Researcher: A glutamate stands out among the greasy side chains on one helical face of this target, a DUF7147 domain-containing protein from Bacillaceae. The binder is a nanobody, numbered sequentially along its chain.

Target: MNQRVIKLGNGYADFFELMELAVTNQSRLIACFQLETLDDRISLGIVLKPAKHPSTFMPIYLCLEGFKRDSKRVHQFQEFANQEGHTLHTVAVKPLNLFYDDEQYARYLIGLLRSQRVLPPMG

Starting binder: EVQLVESGGGLVQPGGSLRLSCVGSGRLDSNFSPGWYRQAPGQEPEFLARIARDGGTNYADSVKGRFTISRDLAKSTVYLQMDYLKPEDTAVYYCNAYDFKEMKYAWGQGTQVTVSS

Co-folded model of the target and the binder:
Amino acid sequence: MNQRVIKLGNGYADFFELMELAVTNQSRLIACFQLETLDDRISLGIVLKPAKHPSTFMPIYLCLEGFKRDSKRVHQFQEFANQEGHTLHTVAVKPLNLFYDDEQYARYLIGLLRSQRVLPPMG
Amino acid sequence: EVQLVESGGGLVQPGGSLRLSCVGSGRLDSNFSPGWYRQAPGQEPEFLARIARDGGTNYADSVKGRFTISRDLAKSTVYLQMDYLKPEDTAVYYCNAYDFKEMKYAWGQGTQVTVSS
């Protein structure tokens, strides 16, 4: 199964889009996670099952490094995950700026999320 | 915070139909995404159906084809039409609505549905 990181951005409008995707597609929602760097930069993300069409991928929607641990958006996301009955996965990560480009970061992130059981294994 | 009140639950025979209503204290417009869940004793809540902000509908596989969610904006009401009911549909049914202004759910108190011969 192909897994693909889809970066939404790191502002309020992008958090709104993340929540709209999560709520609208909750029958496909399999995981909620937050990524934490050592310097309190928080990313928020969701994992959805593939759409019901052949040759589709498992999307990982991500608002990357736009929040702080005590921010309102982080609390809203945590509350959403709790009310949906998902264990919120908290994962320590290297900050984006240590990576050459977004593709290198995405490969790092997918491998890390698999090792943390946030994503299913490739098989 | 919007208040939600479910009604229309009751006892129905297998193969029967029932229509649940959920009335909001304010207009359930495109700032809300209403949905239905159910919970049987000793089990986790189960998602059933939702109306997206764009009006599209989403259903759990367990009820697709038998349940229909709809909305009447003028009455501030969300409906769940349940057809071909089975004993395993017995549960407390809850409506909720995700409030995109407050970025949180509002929940109703629930209404009991019992499917028994």
């Amino acid at each position: 199964m192909n897994q693909r990181v889809i970066k939404l951005g790191n502002g309020y409008a992008d958090f709104f889009e993340l929540m709209e995707l999560a709520v609208t597609n909750q029958s496909r929602l399999i995981a909620c996670f937050q990524l934490e760097t050592l310097d309190d930069r928080i990313s928020l993300g969701i994992v959805l099952k593939p759409a019901k069409h052949p040759s589709t991928f498992m999307p990982i929607y991500l608002c990357l490094e736009g929040f702080k641990r005590d921010s309102k958006r982080v609390h809203q996301f945590q509350e959403f995950a709790n009310q949906e009955g998902h264990t919120l996965h908290t994962v320590a990560v290297k900050p984006l700026n240590l990576f050459y480009d977004d593709e290198q970061y995405a490969r790092y992130l997918i491998g890390l999320l698999r090792s943390q059981r946030v994503l299913p294994p490739m098989g | 915070e919007v208040q939600l009140v479910e009604s229309g639950g009751g006892l129905v025979q297998p193969g029967g139909s029932l229509r649940l209503s959920c009335v909001g204290s304010g207009r359930l417009d495109s700032n809300f995404s209403p949905g239905w869940y159910r919970q049987a004793p000793g089990q986790e809540p189960e998602f059933l159906a939702r109306i997206a902000r764009d009006g599209g509908t989403n259903y759990a596989d367990s009820v697709k084809g038998r349940f229909t969610i709809s909305r009447d904006l003028a009455k501030s009401t969300v409906y769940l039409q349940m057809d071909y009911l089975k004993p395993e549909d017995t549960a407390v049914y809850y409506c909720n609505a995700y409030d995109f202004k407050e970025m949180k759910y509002a929940w109703g108190q629930g209404t009991q549905v019992t499917v028994s011969s």

Modeller: Every structure and effect on binding here is computed, not measured in an experiment.

Researcher: Do phenylalanine in place of the binder's Ser33 and asparagine in place of Arg50 improve binding?

Modeller: No, predicted binding is far worse, with no reliable pose. Ser33 in CDR1 only grazes target Val23, while Arg50 in CDR2 lies against Val23 and hydrogen-bonds to target Gln26. Lost reach or added bulk could be responsible.

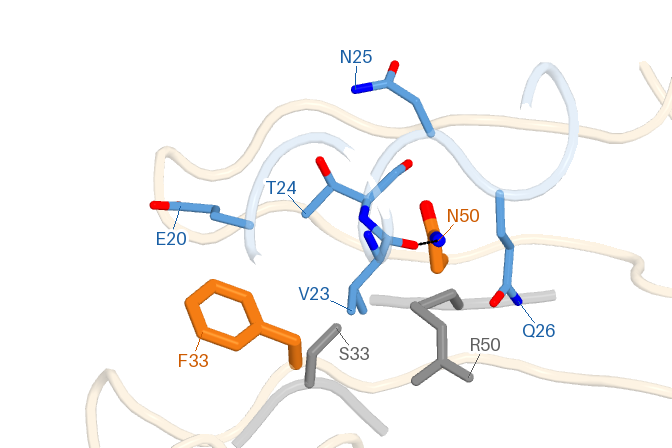
Positions 33 and 50 near target Val23 and Gln26, with old side chains gray, the new phenylalanine and asparagine orange, and target residues blue. Throughout, dashed lines are the polar contacts of just the one model drawn; the text follows the consensus of the predictions, so the two can differ.

Researcher: Imagine tyrosine in place of Phe100, in CDR3. How does affinity compare?

Modeller: Predicted affinity is lower. Phenylalanine touches target Phe16, Met19, Glu20 and Val23, but tyrosine keeps only the last two. Its hydroxyl may shift the ring off the greasy patch.

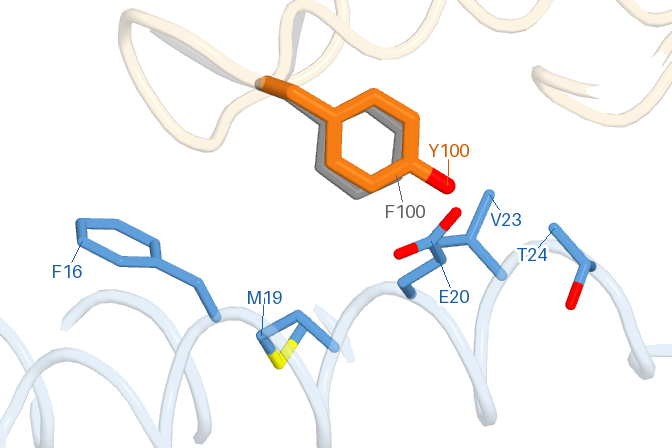
Tyrosine in place of Phe100, near target Phe16, Met19, Glu20 and Val23.

Researcher: With valine in place of Asn58 and arginine in place of Tyr105, does binding drop?

Modeller: Yes, sharply in the prediction, and the pose is uncertain. Asn58 in CDR2 hydrogen-bonds to target Ser27, which valine's side chain cannot do. Tyr105 in CDR3 rests against target Phe80, Gln83 and Glu84, where arginine may replace a ring poorly. Either could matter.

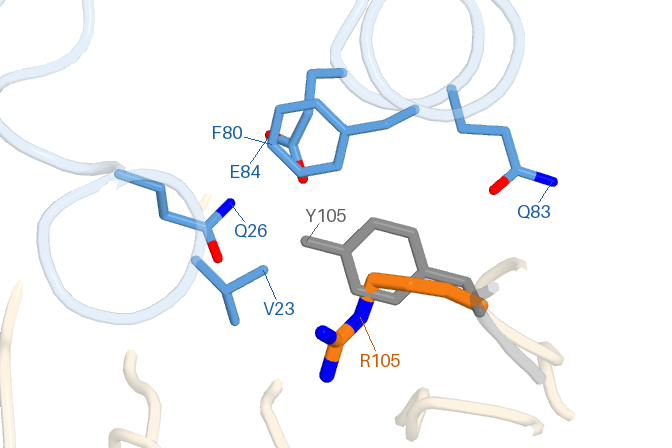
Arginine in place of Tyr105, overlaid on the earlier pose near target Phe80, Gln83 and Glu84.

Researcher: Does valine in place of Arg53, in CDR2, help the binder stick?

Modeller: No, modelled binding is much worse, without a convincing pose. Arg53 leans on target Phe16 and forms a salt bridge with target Glu20. Short, uncharged valine presumably supplies neither.

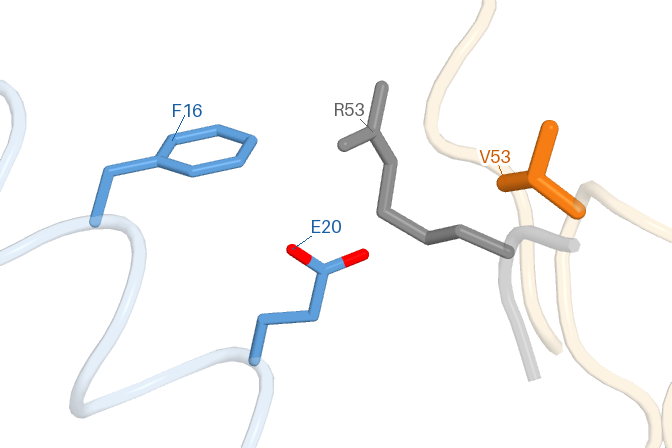
Valine in place of Arg53, overlaid on the earlier pose near target Phe16 and Glu20.

Researcher: How does affinity compare with methionine in place of Arg50 and asparagine in place of Met103?

Modeller: It is predicted to be far lower, with no dependable pose. Methionine cannot reproduce Arg50's hydrogen bond to target Gln26. Met103 in CDR3 nestles against target Phe15, Phe16, Met19 and Gln76, mostly oily surroundings that probably disfavor asparagine. The effects cannot be separated.

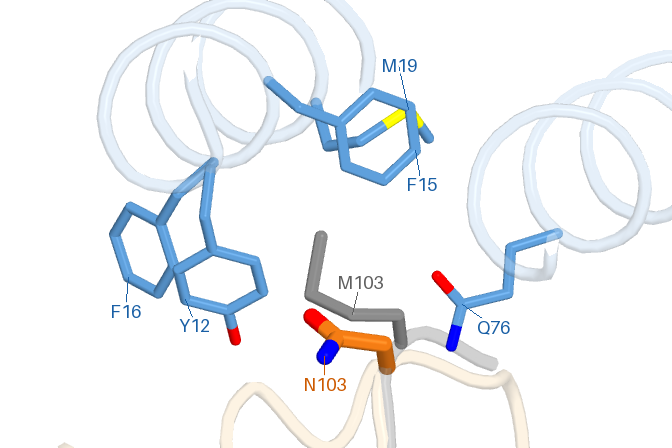
Asparagine in place of Met103, overlaid on the earlier pose near target Phe15, Phe16 and Met19.

Researcher: Take serine in place of Arg50, leucine in place of Tyr59 and isoleucine in place of Tyr98. Does binding fall?

Modeller: Yes, predicted binding falls steeply, leaving the pose unresolved. Serine lacks arginine's reach toward target Gln26, and isoleucine removes a CDR3 ring from target Val23. Tyr59 in CDR2 only brushes target Ser27, but no change is isolated.

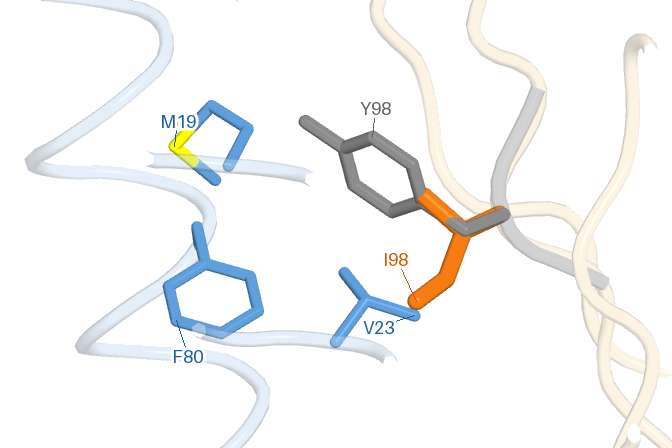
Isoleucine in place of Tyr98, overlaid on the earlier pose near target Met19, Val23 and Phe80.

Researcher: Is binding better with lysine in place of both Arg50 and Arg53, and valine in place of Ala52?

Modeller: No, it is computed to be far worse, with no trustworthy pose. Lysine keeps the charge but lacks arginine's flat, multiply hydrogen-bonding tip, which may matter at target Gln26 and Glu20. Alternatively, valine may crowd target Thr24, which Ala52 in CDR2 already touches.

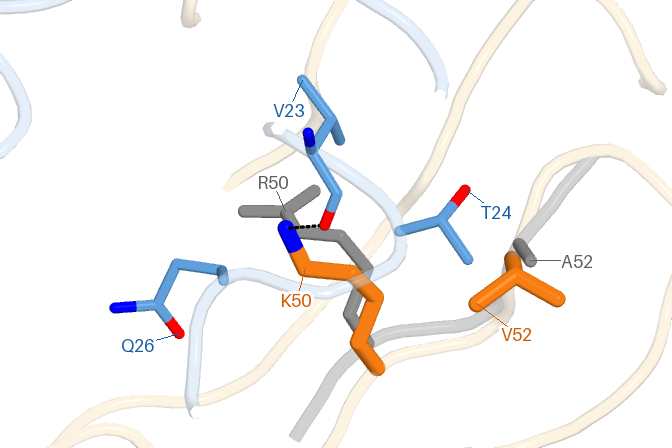
Lysine in place of Arg50 and valine in place of Ala52, near target Val23, Thr24 and Gln26.

Researcher: What happens to affinity with only phenylalanine in place of Tyr105?

Modeller: Predicted affinity is roughly unchanged. The ring still meets target Phe80 and Gln83, though it loses its hydrogen bond and packing with target Glu84, and binder Phe100 loses touch with target Met19. The hydroxyl appears dispensable.

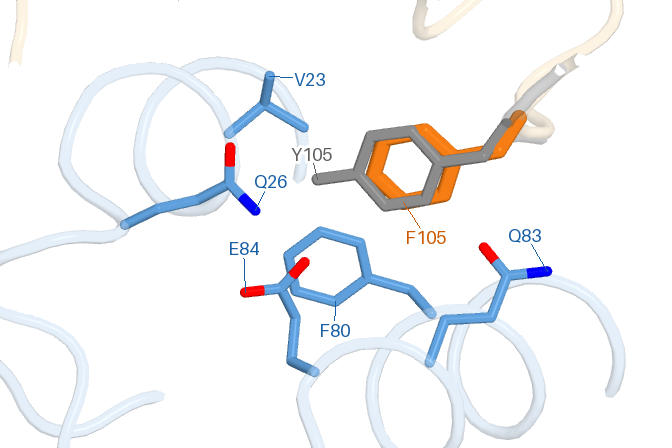
Phenylalanine in place of Tyr105, near target Phe80, Gln83 and Glu84.

Researcher: Does binding drop with aspartate in place of Ser33 and glutamate in place of Arg53?

Modeller: Yes, the predicted drop is large, and no clear pose emerges. An acid replaces the salt-bridge partner of target Glu20, probably repelling it. Aspartate near target Val23 may also contribute.

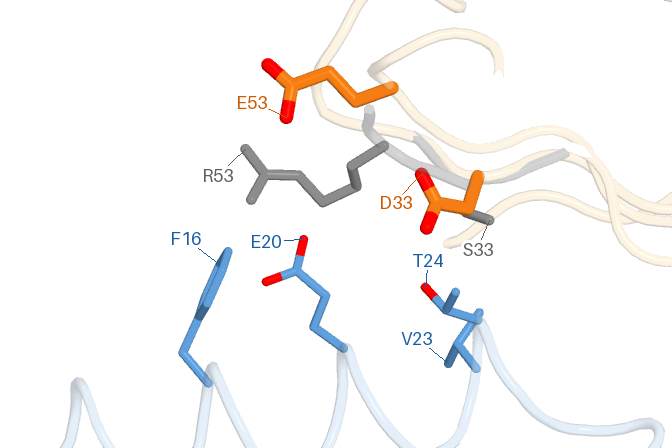
Aspartate in place of Ser33 and glutamate in place of Arg53, overlaid on the earlier pose near target Glu20 and Val23.

Researcher: In CDR1, do threonine in place of Ser30, tyrosine in place of Phe32 and leucine in place of Pro34 strengthen binding?

Modeller: No, modelled binding is worse and the pose is doubtful. None of the original residues steadily touches the target, so contacts don't explain this. Losing proline might alter the loop's shape.

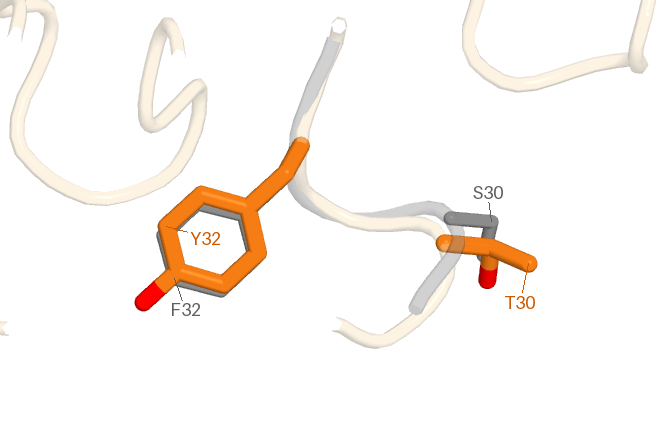
Threonine in place of Ser30 and tyrosine in place of Phe32, with no target residue close enough to draw.

Researcher: Picture leucine in place of Asn58, tyrosine in place of Glu102 and valine in place of Met103. Where does affinity land?

Modeller: Far lower in the prediction, with no settled pose. Leucine forfeits the hydrogen bond to target Ser27, and valine may not reach target Phe15 and Met19. Glu102 in CDR3 bonds to target Gln76 through backbone, so its side chain's role is unclear.

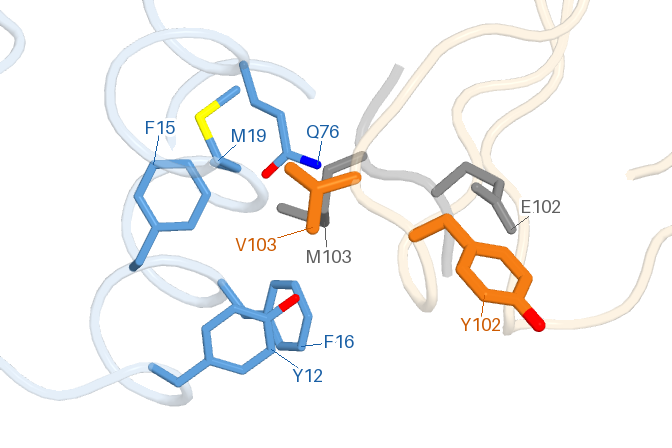
Tyrosine in place of Glu102 and valine in place of Met103, near target Phe15, Met19 and Gln76.

Researcher: With tryptophan in place of Ser33, leucine in place of Arg53 and serine in place of Glu102, does binding decline?

Modeller: Yes, computed binding declines greatly, with no credible pose. Leucine cannot form the salt bridge with target Glu20, and tryptophan may crowd target Val23. Serine's share is unknown.

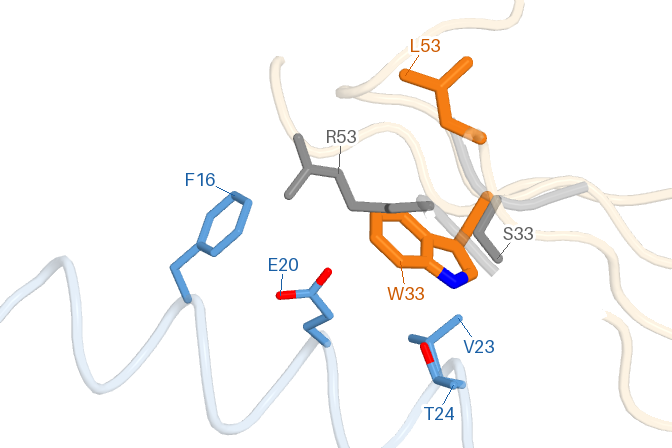
Tryptophan in place of Ser33 and leucine in place of Arg53, overlaid on the earlier pose near target Glu20 and Val23.

Researcher: Does binding improve with phenylalanine in place of both Tyr98 and Tyr105, and tyrosine in place of Phe100?

Modeller: Yes, predicted binding improves, and all three carry forward into the running best. Position 98, formerly touching only target Val23, now also reaches target Met19 and Phe80. Tyr100 keeps target Phe16 and Glu20 but gives up Met19 and Val23. Phe105 keeps its packing without the hydrogen bond. Alone, Tyr100 fares worse and Phe105 is neutral, so I infer that Phe98 suits the oily surface or that the rings settle together.

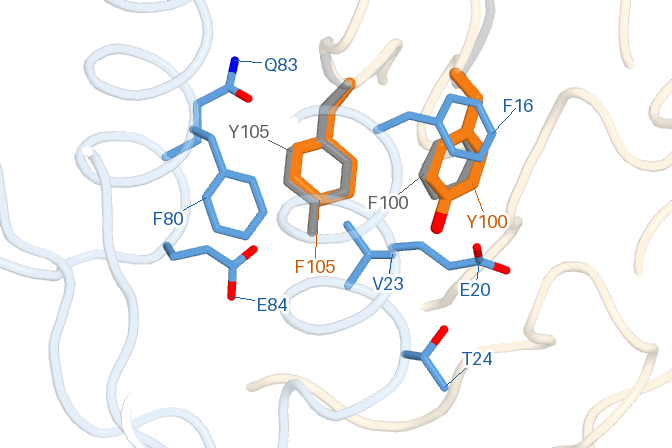
Tyrosine in place of Phe100 and phenylalanine in place of Tyr105, near target Phe16, Glu20 and Phe80.

Researcher: Add tyrosine in place of Phe32 and tryptophan in place of Tyr59. How does affinity compare with the running best?

Modeller: Predicted affinity is higher, and both stay. Neither position steadily touches the target before or after. Binder Arg50 gains packing against target Gln26, hinting at an indirect effect, but the cause is unclear.

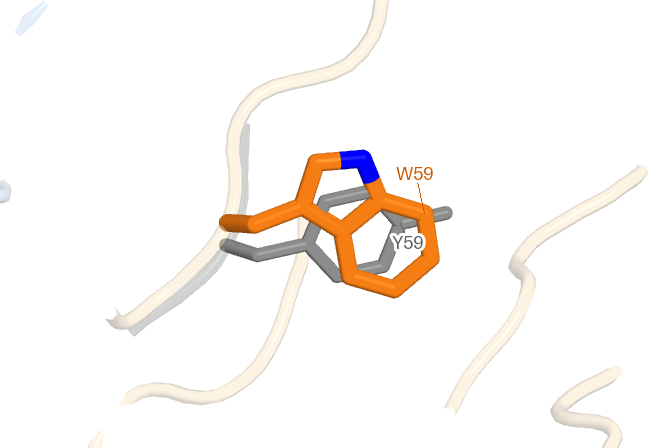
Tryptophan in place of Tyr59, with no target residue close enough to draw.

Researcher: Does binding drop with aspartate in place of Asn58?

Modeller: No, it is predicted to climb, giving a new running best. Asn58 by now hydrogen-bonds to the backbone of target Thr24. Aspartate instead bonds to the backbone of target Gln26 and Ser27, and also hydrogen-bonds and packs with Ser27 itself. A carboxylate accepts hydrogen bonds well, which plausibly suits this spot.

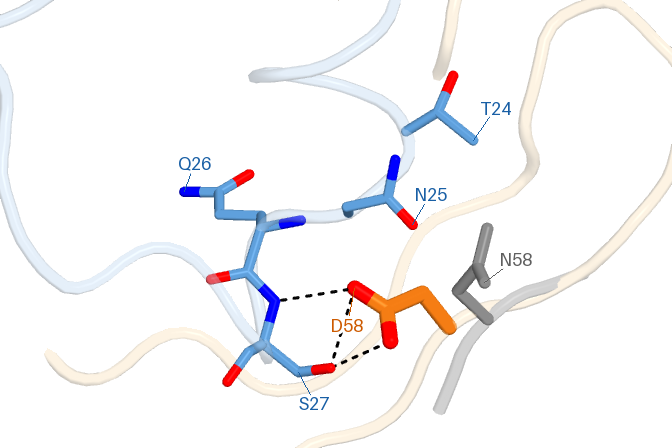
Aspartate in place of Asn58, near target Thr24, Gln26 and Ser27.

Researcher: Do tyrosine in place of Arg53 and phenylalanine in place of Tyr100 make it stick better?

Modeller: No, modelled binding is far worse. Tyr53 touches target Glu20 but loses the salt bridge and the contact with target Phe16. Position 100 trades Phe16 for target Val23. Since phenylalanine is the better residue there in the starting design, I suspect the lost arginine.

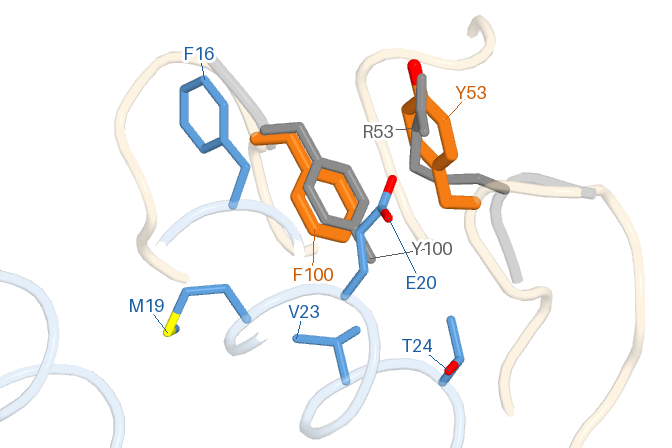
Tyrosine in place of Arg53 and phenylalanine in place of Tyr100, near target Phe16, Glu20 and Val23.

Researcher: Which design is best overall?

Modeller: The one carrying Tyr32, Asp58, Trp59, Phe98, Tyr100 and Phe105. Its predicted binding is far better than the start's, though the interface is modelled with only moderate confidence.

Final binder: EVQLVESGGGLVQPGGSLRLSCVGSGRLDSNYSPGWYRQAPGQEPEFLARIARDGGTDWADSVKGRFTISRDLAKSTVYLQMDYLKPEDTAVYYCNAFDYKEMKFAWGQGTQVTVSS

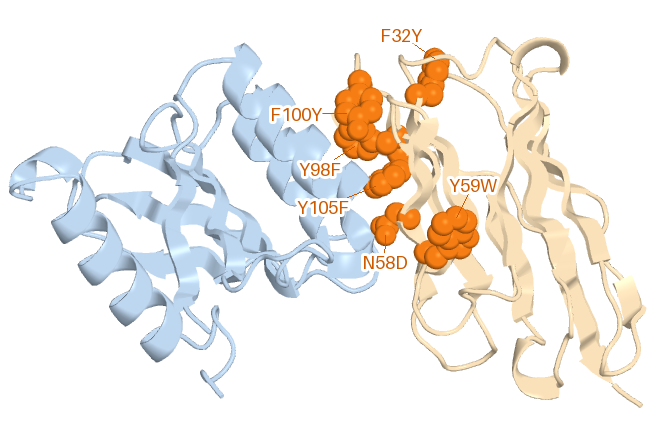
The final complex, with the target pale blue, the binder pale orange and side chains that differ from the start as orange spheres.

Researcher: What does this target want from a binder?

Modeller: The predictions favor arginine at binder position 53 for target Glu20 and aspartate at 58 for target Gln26 and Ser27, each supported by a single change. They also favor aromatic rings at 98, 100 and 105 across target Phe16, Met19, Val23 and Phe80, best judged as a set.

Binder Arg50, bonding to target Gln26, and binder Met103, against target Phe15, Phe16 and Met19, look worth keeping, although neither is changed alone. The predictions argue against replacing either arginine, even with lysine. More tentatively, they disfavor greasy side chains at 58, short or polar ones at 103, and added bulk at 33 or 52.